A nanobody against Xenoxin-2

The surface that this nanobody covers on Xenoxin-2, a small protein from Xenopus laevis, is a short helix together with the strands and loops beside it. It offers a mixture of charged side chains, exposed backbone and nonpolar patches.

Target sequence: LKCVNLQANGIKMTQECAKEDNKCLTLRSLKKTLKFCASDRICKTMKIMSLPGEKITCCEGNMCNA

Starting nanobody: EVQLQESGGGLVQAGGSLRLSCAASGRTSGILGMGWFRQAPGKEREFVAEILMKKPVTYYADSVKGRFTISRDNAKNTVYLQMNSLKPEDTAVYYCAALSRGPNVEEYWGQGTQVTVSS

Here is the predicted structure of the unmutated complex.
Amino acid sequence: LKCVNLQANGIKMTQECAKEDNKCLTLRSLKKTLKFCASDRICKTMKIMSLPGEKITCCEGNMCNA
Amino acid sequence: EVQLQESGGGLVQAGGSLRLSCAASGRTSGILGMGWFRQAPGKEREFVAEILMKKPVTYYADSVKGRFTISRDNAKNTVYLQMNSLKPEDTAVYYCAALSRGPNVEEYWGQGTQVTVSS
Repeated sequence: LKCVNLQANGIKMTQECAKEDNKCLTLRSLKKTLKFCASDRICKTMKIMSLPGEKITCCEGNMCNA
Repeated sequence: EVQLQESGGGLVQAGGSLRLSCAASGRTSGILGMGWFRQAPGKEREFVAEILMKKPVTYYADSVKGRFTISRDNAKNTVYLQMNSLKPEDTAVYYCAALSRGPNVEEYWGQGTQVTVSS
């Protein structure tokens, strides 16, 4: 699986995900957008632990968080 | 930066028990959850258990449910894995891991502790 990786410093690249990562994640807030490979566990944890104003989306398929 | 130090591994007979500890240090305020993974020789690393740091939420792999219990001591930034009814199949290096929120979301890993269960 391949996902967009977007870091807090604005660096953006294509990431080949580890085997356990079956999703692409986007975290969006007023201050930042992050994108990275995620497992089901990480996606669930990020949604449960989201801060006010954060939106977490997880998708399946190559580069789906583009 | 988060540093993780595991302890409590060892050799135990089947049916026995061990308790693993993982102490977190460094920038611990951003930690969302801590947990355990394991890797047996010739196998891929697998999830074992996780506990969230500020919510009463725990997760377990199906293979350990009912036998292992994860808990935390927030004052010590430490998580514990109580492993009961151990089987030879539980033999592995056990790694502590933490998911942390900083500028980026990052995962940190300990060096691992060996657990060997003899028949």

Residues are numbered sequentially along each chain, without an antibody numbering scheme. The target helix presents Arg41, Ile42, Lys44, Thr45, Met46, Ile48 and Met49, and nearby loops carry Glu20, Lys32 and Glu54. The binder meets them with its framework and its three variable loops, CDR1 to CDR3. Nothing here is measured: all structures and effects on binding are computed. Each trial mutates the parent sequence, meaning the best design so far.

Trial 1. For Glu50Asp + Tyr59Trp, the predicted binding verdict is favorable. Both sites lie in CDR2. The shorter acid at position 50 keeps the salt bridge to the target's Arg41. The binder's Tyr59 only grazes the helix, whereas the broader tryptophan ring rests against the target's Lys44 and Ile48, and binder Leu99 now reaches target Ile42 and Met46. Better nonpolar coverage is a plausible cause, though neither mutation is tested alone. Both enter the parent sequence.

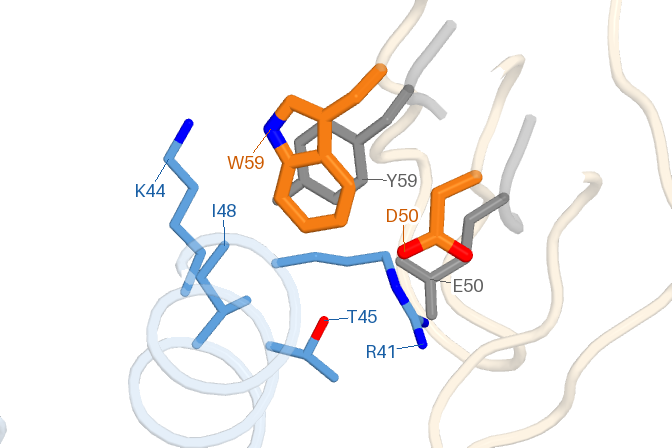
Glu50Asp + Tyr59Trp beside target Arg41, Lys44, Thr45 and Ile48, with old side chains gray, new ones orange and target residues blue. Each close-up shows one of several predicted models, with close polar atoms joined by dashes; some don't hold up in repeat predictions, and the text doesn't count them.

Trial 2. Asn104Lys + Glu107Tyr greatly weakens predicted affinity. In CDR3, Asn104 touches the target's Gln7 and hydrogen-bonds to the backbone of its Ala8, while lysine finds no lasting partner. Tyr107 contacts target Ile42 but replaces a salt bridge to Arg41 with a neutral hydrogen bond. The framework's Arg45 also loses its salt bridge to target Glu20. These polar losses probably outweigh the new packing, and the parent sequence stays.

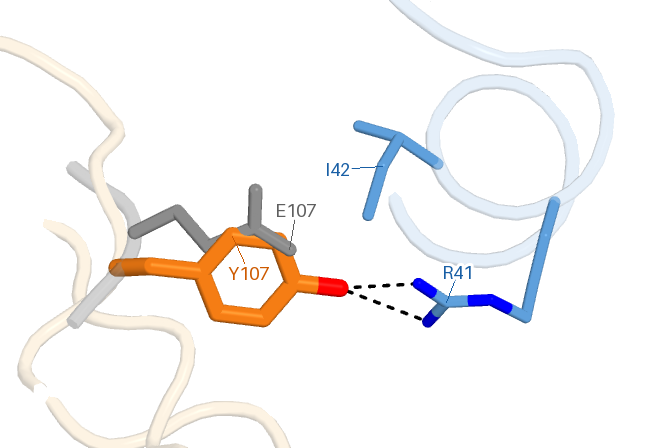
Glu107Tyr beside target Arg41 and Ile42.

Trial 3. Against the parent sequence, Leu52Arg + Gly102Asn + Val105Met is predicted to be much weaker. No reliable complex emerges, so only the old contacts can be read. Leu52 of CDR2 lies against the target's Thr45, Ile48 and Met49. In CDR3, Gly102 makes a backbone hydrogen bond to target Lys32, and Val105 meets target Phe36 and Met46. Placing a charge on the nonpolar part of the helix is one likely cost.

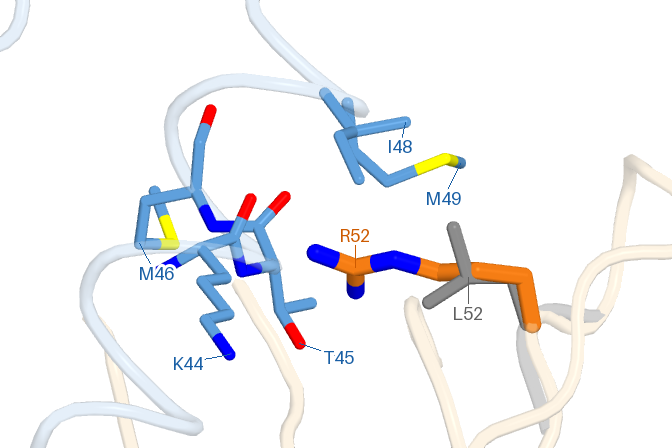
Leu52Arg laid onto the parent's pose, near target Thr45, Ile48 and Met49.

Trial 4. The computed verdict on Leu99Ile + Glu107Ile is unfavorable. Isoleucine branches closer to the backbone than leucine, and at CDR3 position 99 it keeps the target's Ile42 and Thr45 but loses Met46. Ile107 touches target Ile42 at the expense of the salt bridge to Arg41, which that nonpolar contact seems unable to replace.

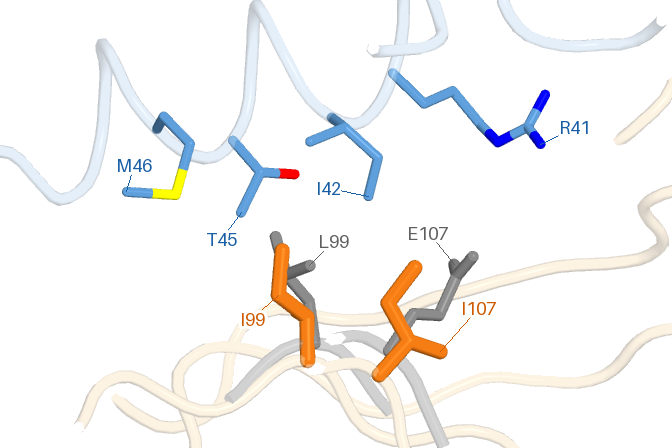
Leu99Ile + Glu107Ile beside target Arg41, Ile42, Thr45 and Met46.

Trial 5. Asp50Tyr + Leu99Tyr + Asn104Phe sharply lowers modelled affinity. Aromatic rings replace the binder's acid facing target Arg41, its leucine on the helix and its hydrogen bond to target Ala8. The variant has no dependable placement on the target. Crowding and lost polar pairing are both possible, but cannot be separated.

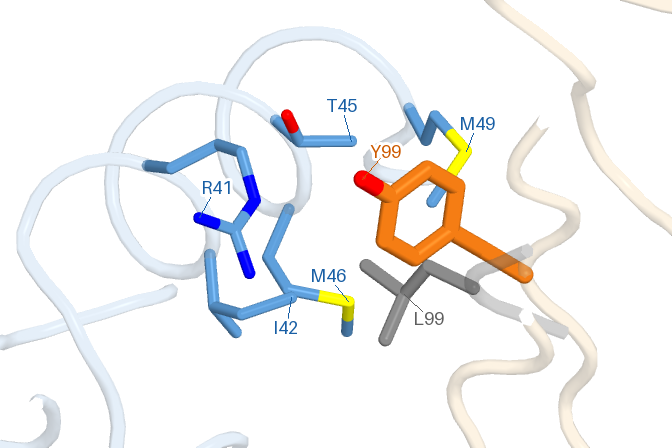
Leu99Tyr near target Ile42, Thr45 and Met46.

Trial 6. Compared with the parent sequence, Asp50Asn + Arg101Lys + Pro103Asp is predicted to be much stronger. Asn50 gives up the salt bridge but hydrogen-bonds to both Arg41 and Thr45 of the target, as an amide that can donate and accept is suited to do. In CDR3, Lys101 keeps the salt bridge to target Glu54 while shedding arginine's contacts with Leu51 and the Met49 backbone. Asp103 retains proline's backbone hydrogen bond to target Lys32, and its charge may suit that lysine's surroundings. Credit belongs to the set, and all three mutations join the parent sequence.

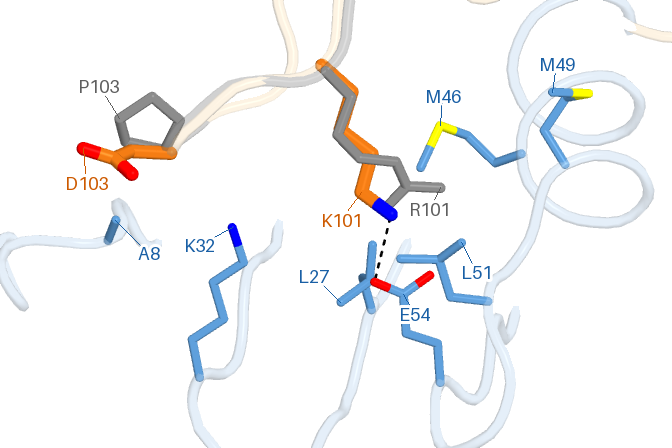
Arg101Lys + Pro103Asp near target Lys32, Met49, Leu51 and Glu54.

Trial 7. For Gly33Phe + Leu99Ile, the predicted verdict is strongly unfavorable, and the binding geometry is left uncertain. Gly33 of CDR1 sits at the edge of contact with the target's Arg41, where a phenyl ring may not fit. Ile99 still allows a defined complex in trial 4, which casts suspicion on the phenylalanine, although the parent differs.

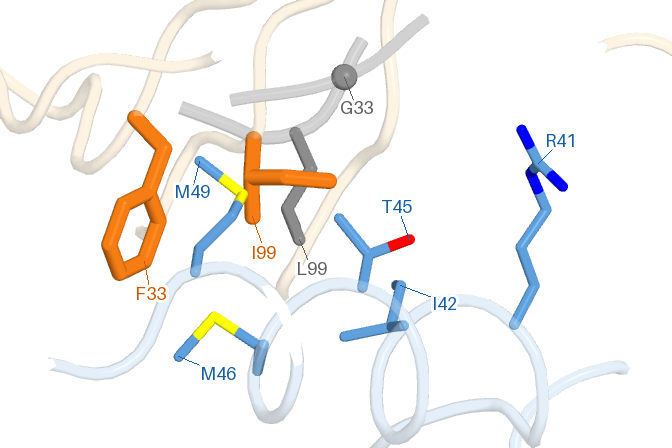
Gly33Phe + Leu99Ile near target Arg41, Ile42, Thr45 and Met46.

Trial 8. Asn50Gln + Leu99Tyr + Glu107Leu greatly reduces predicted affinity. The longer amide at position 50 preserves the hydrogen bonds to target Arg41 and Thr45. Tyr99, however, keeps only target Ile42, losing Thr45 and Met46, and Leu107 abandons the Arg41 salt bridge without finding another partner. Binder Arg45 also parts from target Glu20. The CDR3 changes are therefore the likelier causes.

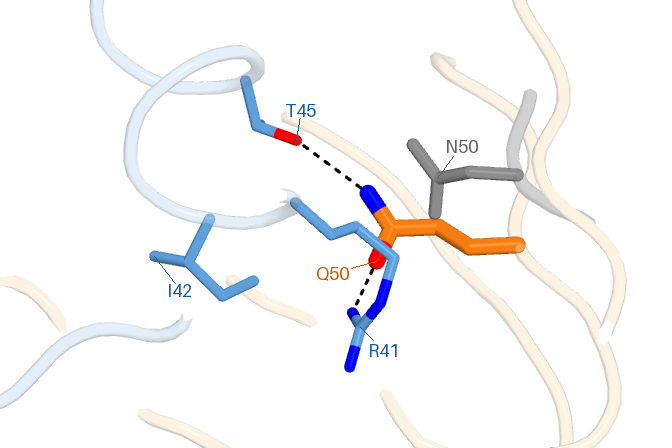
Asn50Gln beside target Arg41, Ile42 and Thr45.

Trial 9. Relative to the parent sequence, Asn50Gly + Leu52Tyr is computed to be far weaker. Glycine removes the amide linking the target's Arg41 and Thr45, while tyrosine puts a long, rigid ring where leucine fits against its Ile48 and Met49. With no trustworthy complex to inspect, either change could be responsible.

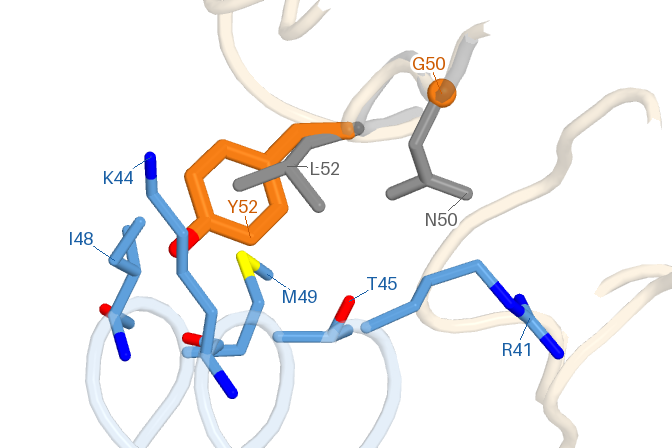
Asn50Gly + Leu52Tyr laid onto the parent's pose, near target Arg41, Thr45, Ile48 and Met49.

Trial 10. The modelled verdict on Gly33Ser + Lys101Tyr is unfavorable. Ser33 adds a hydrogen bond to the target's Arg41. Tyr101 spreads over target Leu27, Lys32 and Met46 and hydrogen-bonds to Glu54, where lysine had formed a salt bridge. Losing that charge pair may matter, but the richer contacts do not readily explain the decline.

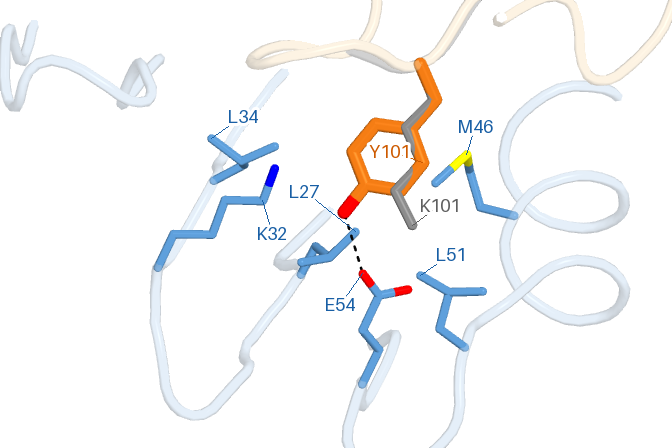
Lys101Tyr beside target Leu27, Lys32, Met46 and Glu54.

Trial 11. Leu32Phe + Ala97Leu + Gly102Leu markedly weakens predicted affinity, and no convincing complex forms. Each mutation adds bulk: at CDR1 Leu32, which rests on the target's Met49; at CDR3 Ala97, which just brushes its Arg41; and at Gly102, whose backbone bonds to its Lys32. One or more of these sites may lack room.

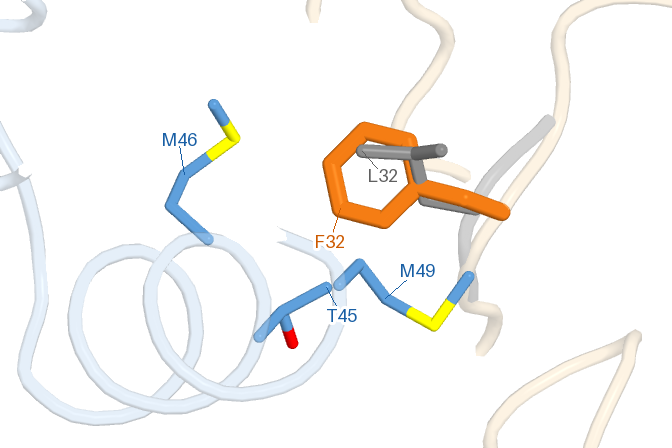
Leu32Phe laid onto the parent's pose, near target Thr45, Met46 and Met49.

Trial 12. Set against the parent sequence, Gly33Ser + Asn50Glu + Lys101Arg is predicted to be much weaker. Ser33 this time only skims target Thr45. Glu50 forms a salt bridge to target Arg41 and a hydrogen bond to Thr45, and Arg101 regains target Leu51 and the Met49 backbone while keeping Glu54. These contacts look sound, but binder Leu99 loses target Ile42 and Met46, suggesting a poorer seat on the helix.

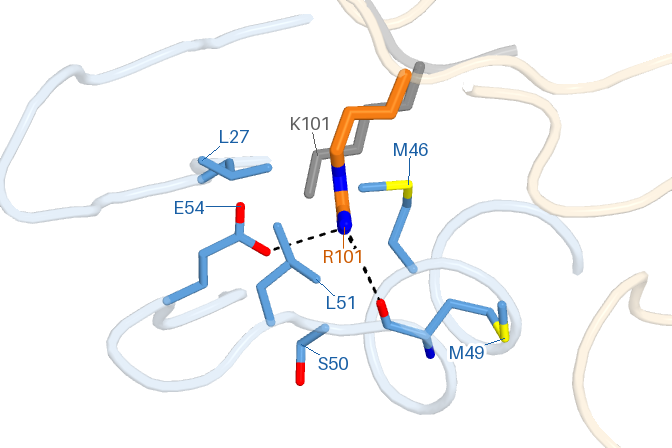
Lys101Arg beside target Met49, Leu51 and Glu54.

Trial 13. For Leu32Arg + Asp103Gly + Asn104Ser, the computed verdict is strongly unfavorable. The variant cannot be placed with confidence. Arginine brings a charge to a nonpolar contact with target Met49, glycine may loosen the loop bonded to target Lys32, and serine may be too short to reach the target's Ala8 backbone. All remain conjectures.

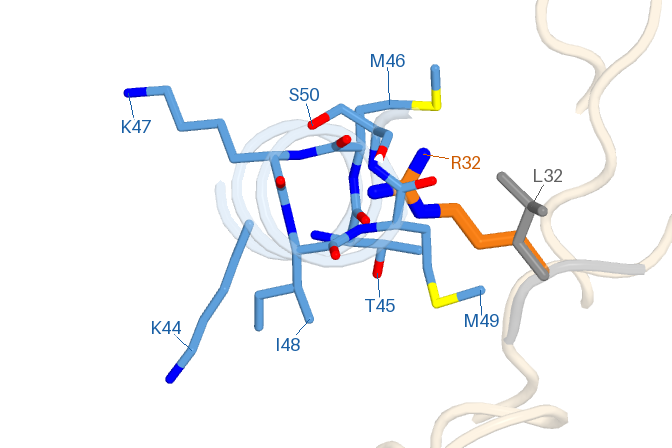
Leu32Arg laid onto the parent's pose, near target Thr45, Met46, Ile48 and Met49.

Trial 14. Leu32Phe + Leu99Phe + Asp103Asn cuts modelled affinity severely and leaves the docking unresolved. Both binder leucines lie on the target helix, one at Met49 and the other across Ile42, Thr45 and Met46. Flat rings may fit these surfaces poorly, though the loss of charge near target Lys32 could also contribute.

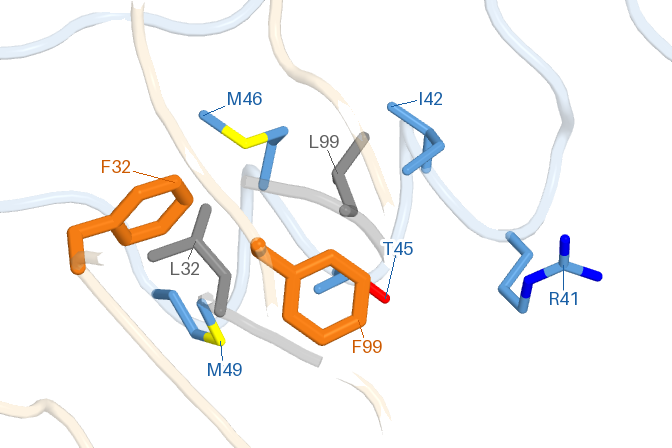
Leu32Phe + Leu99Phe near target Ile42, Thr45, Met46 and Met49.

Trial 15. Beside the parent sequence, Trp59Tyr + Lys101Arg + Asp103Glu is predicted to be far weaker. Trp59 covers the target's Arg41, Lys44 and Thr45 in the parent, whereas tyrosine only grazes its Ile48. Arg101 recovers target Met49 and Leu51, and Glu103 keeps the backbone bond to target Lys32. The unchanged binder Asn50 loses its hydrogen bonds, hinting that the tryptophan helps organize this patch.

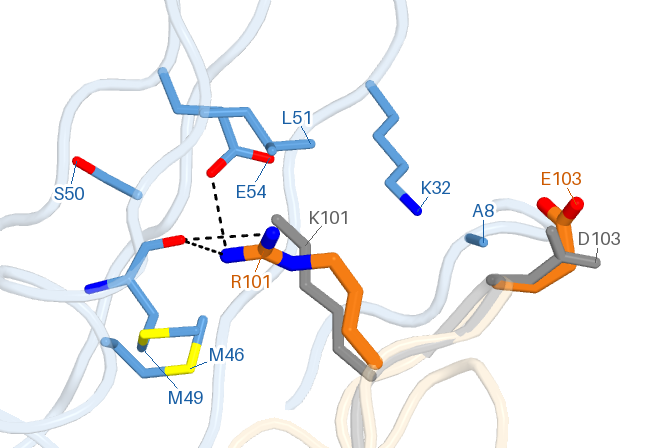
Lys101Arg + Asp103Glu near target Lys32, Met49, Leu51 and Glu54.

Trial 16. The predicted verdict on Asn50Tyr + Leu99Phe is strongly unfavorable. As in trial 5, rings occupy both positions and no credible complex results. The binder gives up its amide at target Arg41 and Thr45 and its leucine at target Ile42 and Met46, probably for side chains too large to share this stretch of helix.

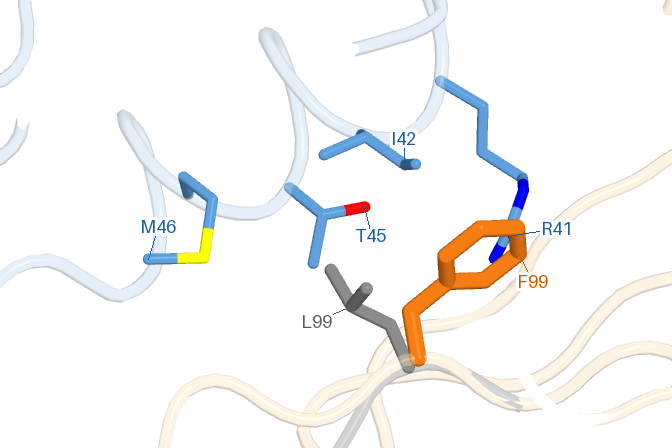
Leu99Phe laid onto the parent's pose, near target Arg41, Ile42, Thr45 and Met46.

Trial 17. Leu52Ile + Lys55His + Asp103Leu greatly weakens computed affinity, with no settled binding geometry. Lys55 of CDR2 reaches the backbone of target Ile48 and lies along Met49, a reach histidine may lack. Isoleucine reshapes the neighboring nonpolar contact, and Leu103 removes the charge near target Lys32. Their separate effects are unknown.

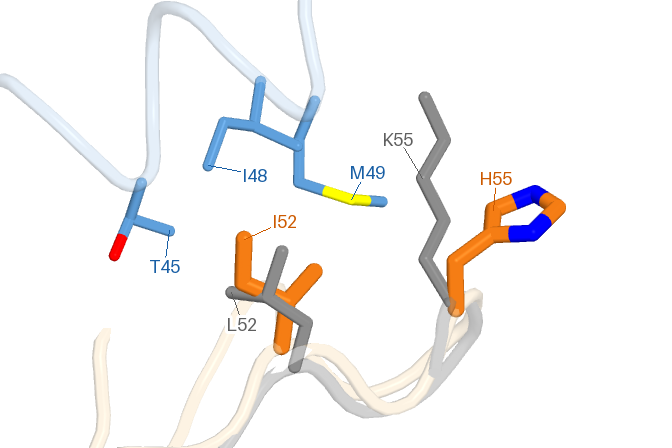
Leu52Ile + Lys55His laid onto the parent's pose, near target Thr45, Ile48 and Met49.

Trial 18. Against the parent sequence, Leu32Ile + Gly102Thr is predicted to be about equivalent. Ile32 keeps the target's Met49 and adds Thr45, while Thr102 preserves the backbone hydrogen bond to target Lys32. Position 102 thus appears able to accept a small side chain. With no clear gain, the parent sequence stays.

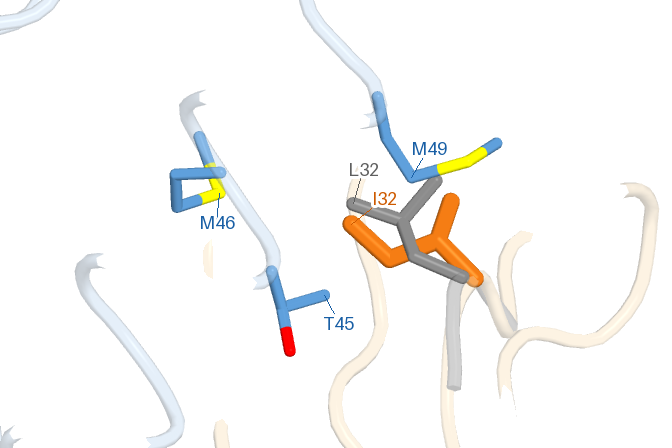
Leu32Ile beside target Thr45, Met46 and Met49.

The best design overall comes from trial 6 and differs from the start by Glu50Asn + Tyr59Trp + Arg101Lys + Pro103Asp. Its complex is modelled with confidence, and its predicted binding is far better than that of the starting nanobody.

Final sequence: EVQLQESGGGLVQAGGSLRLSCAASGRTSGILGMGWFRQAPGKEREFVANILMKKPVTWYADSVKGRFTISRDNAKNTVYLQMNSLKPEDTAVYYCAALSKGDNVEEYWGQGTQVTVSS

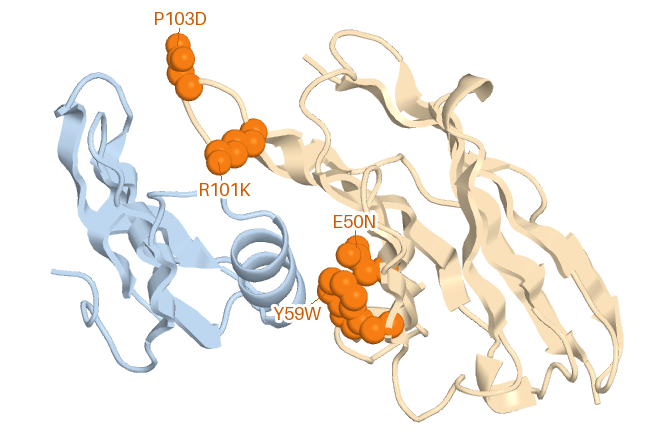
The whole final complex, with the target pale blue, the binder pale orange and the side chains that differ from the start as orange spheres.

The predictions favor a binder that surrounds the target's Arg41 with complementary groups: an amide at position 50 that also reaches target Thr45, tryptophan at 59, glutamate at 107 and the framework rings of Phe37 and Phe47. Over the nonpolar part of the helix they favor aliphatic side chains, with leucine at binder positions 52 and 99, valine at 105 and leucine or isoleucine at 32. Around the rim, the favored design pairs binder Lys101 with target Glu54 and binder Arg45 with target Glu20. Its Lys55 and Asn104 bond to the target's backbone, while its own backbone at Gly102 and Asp103 holds target Lys32.

The predictions disfavor designs with aromatic rings at binder positions 32, 33, 50, 52 or 99, arginine at 32 or 52, or no acid at 107. Because every trial combines mutations, these preferences are inferences from groups of changes. Added contacts alone do not ensure better predicted binding, and the favored design combines a close fit to the helix with well-placed polar partners.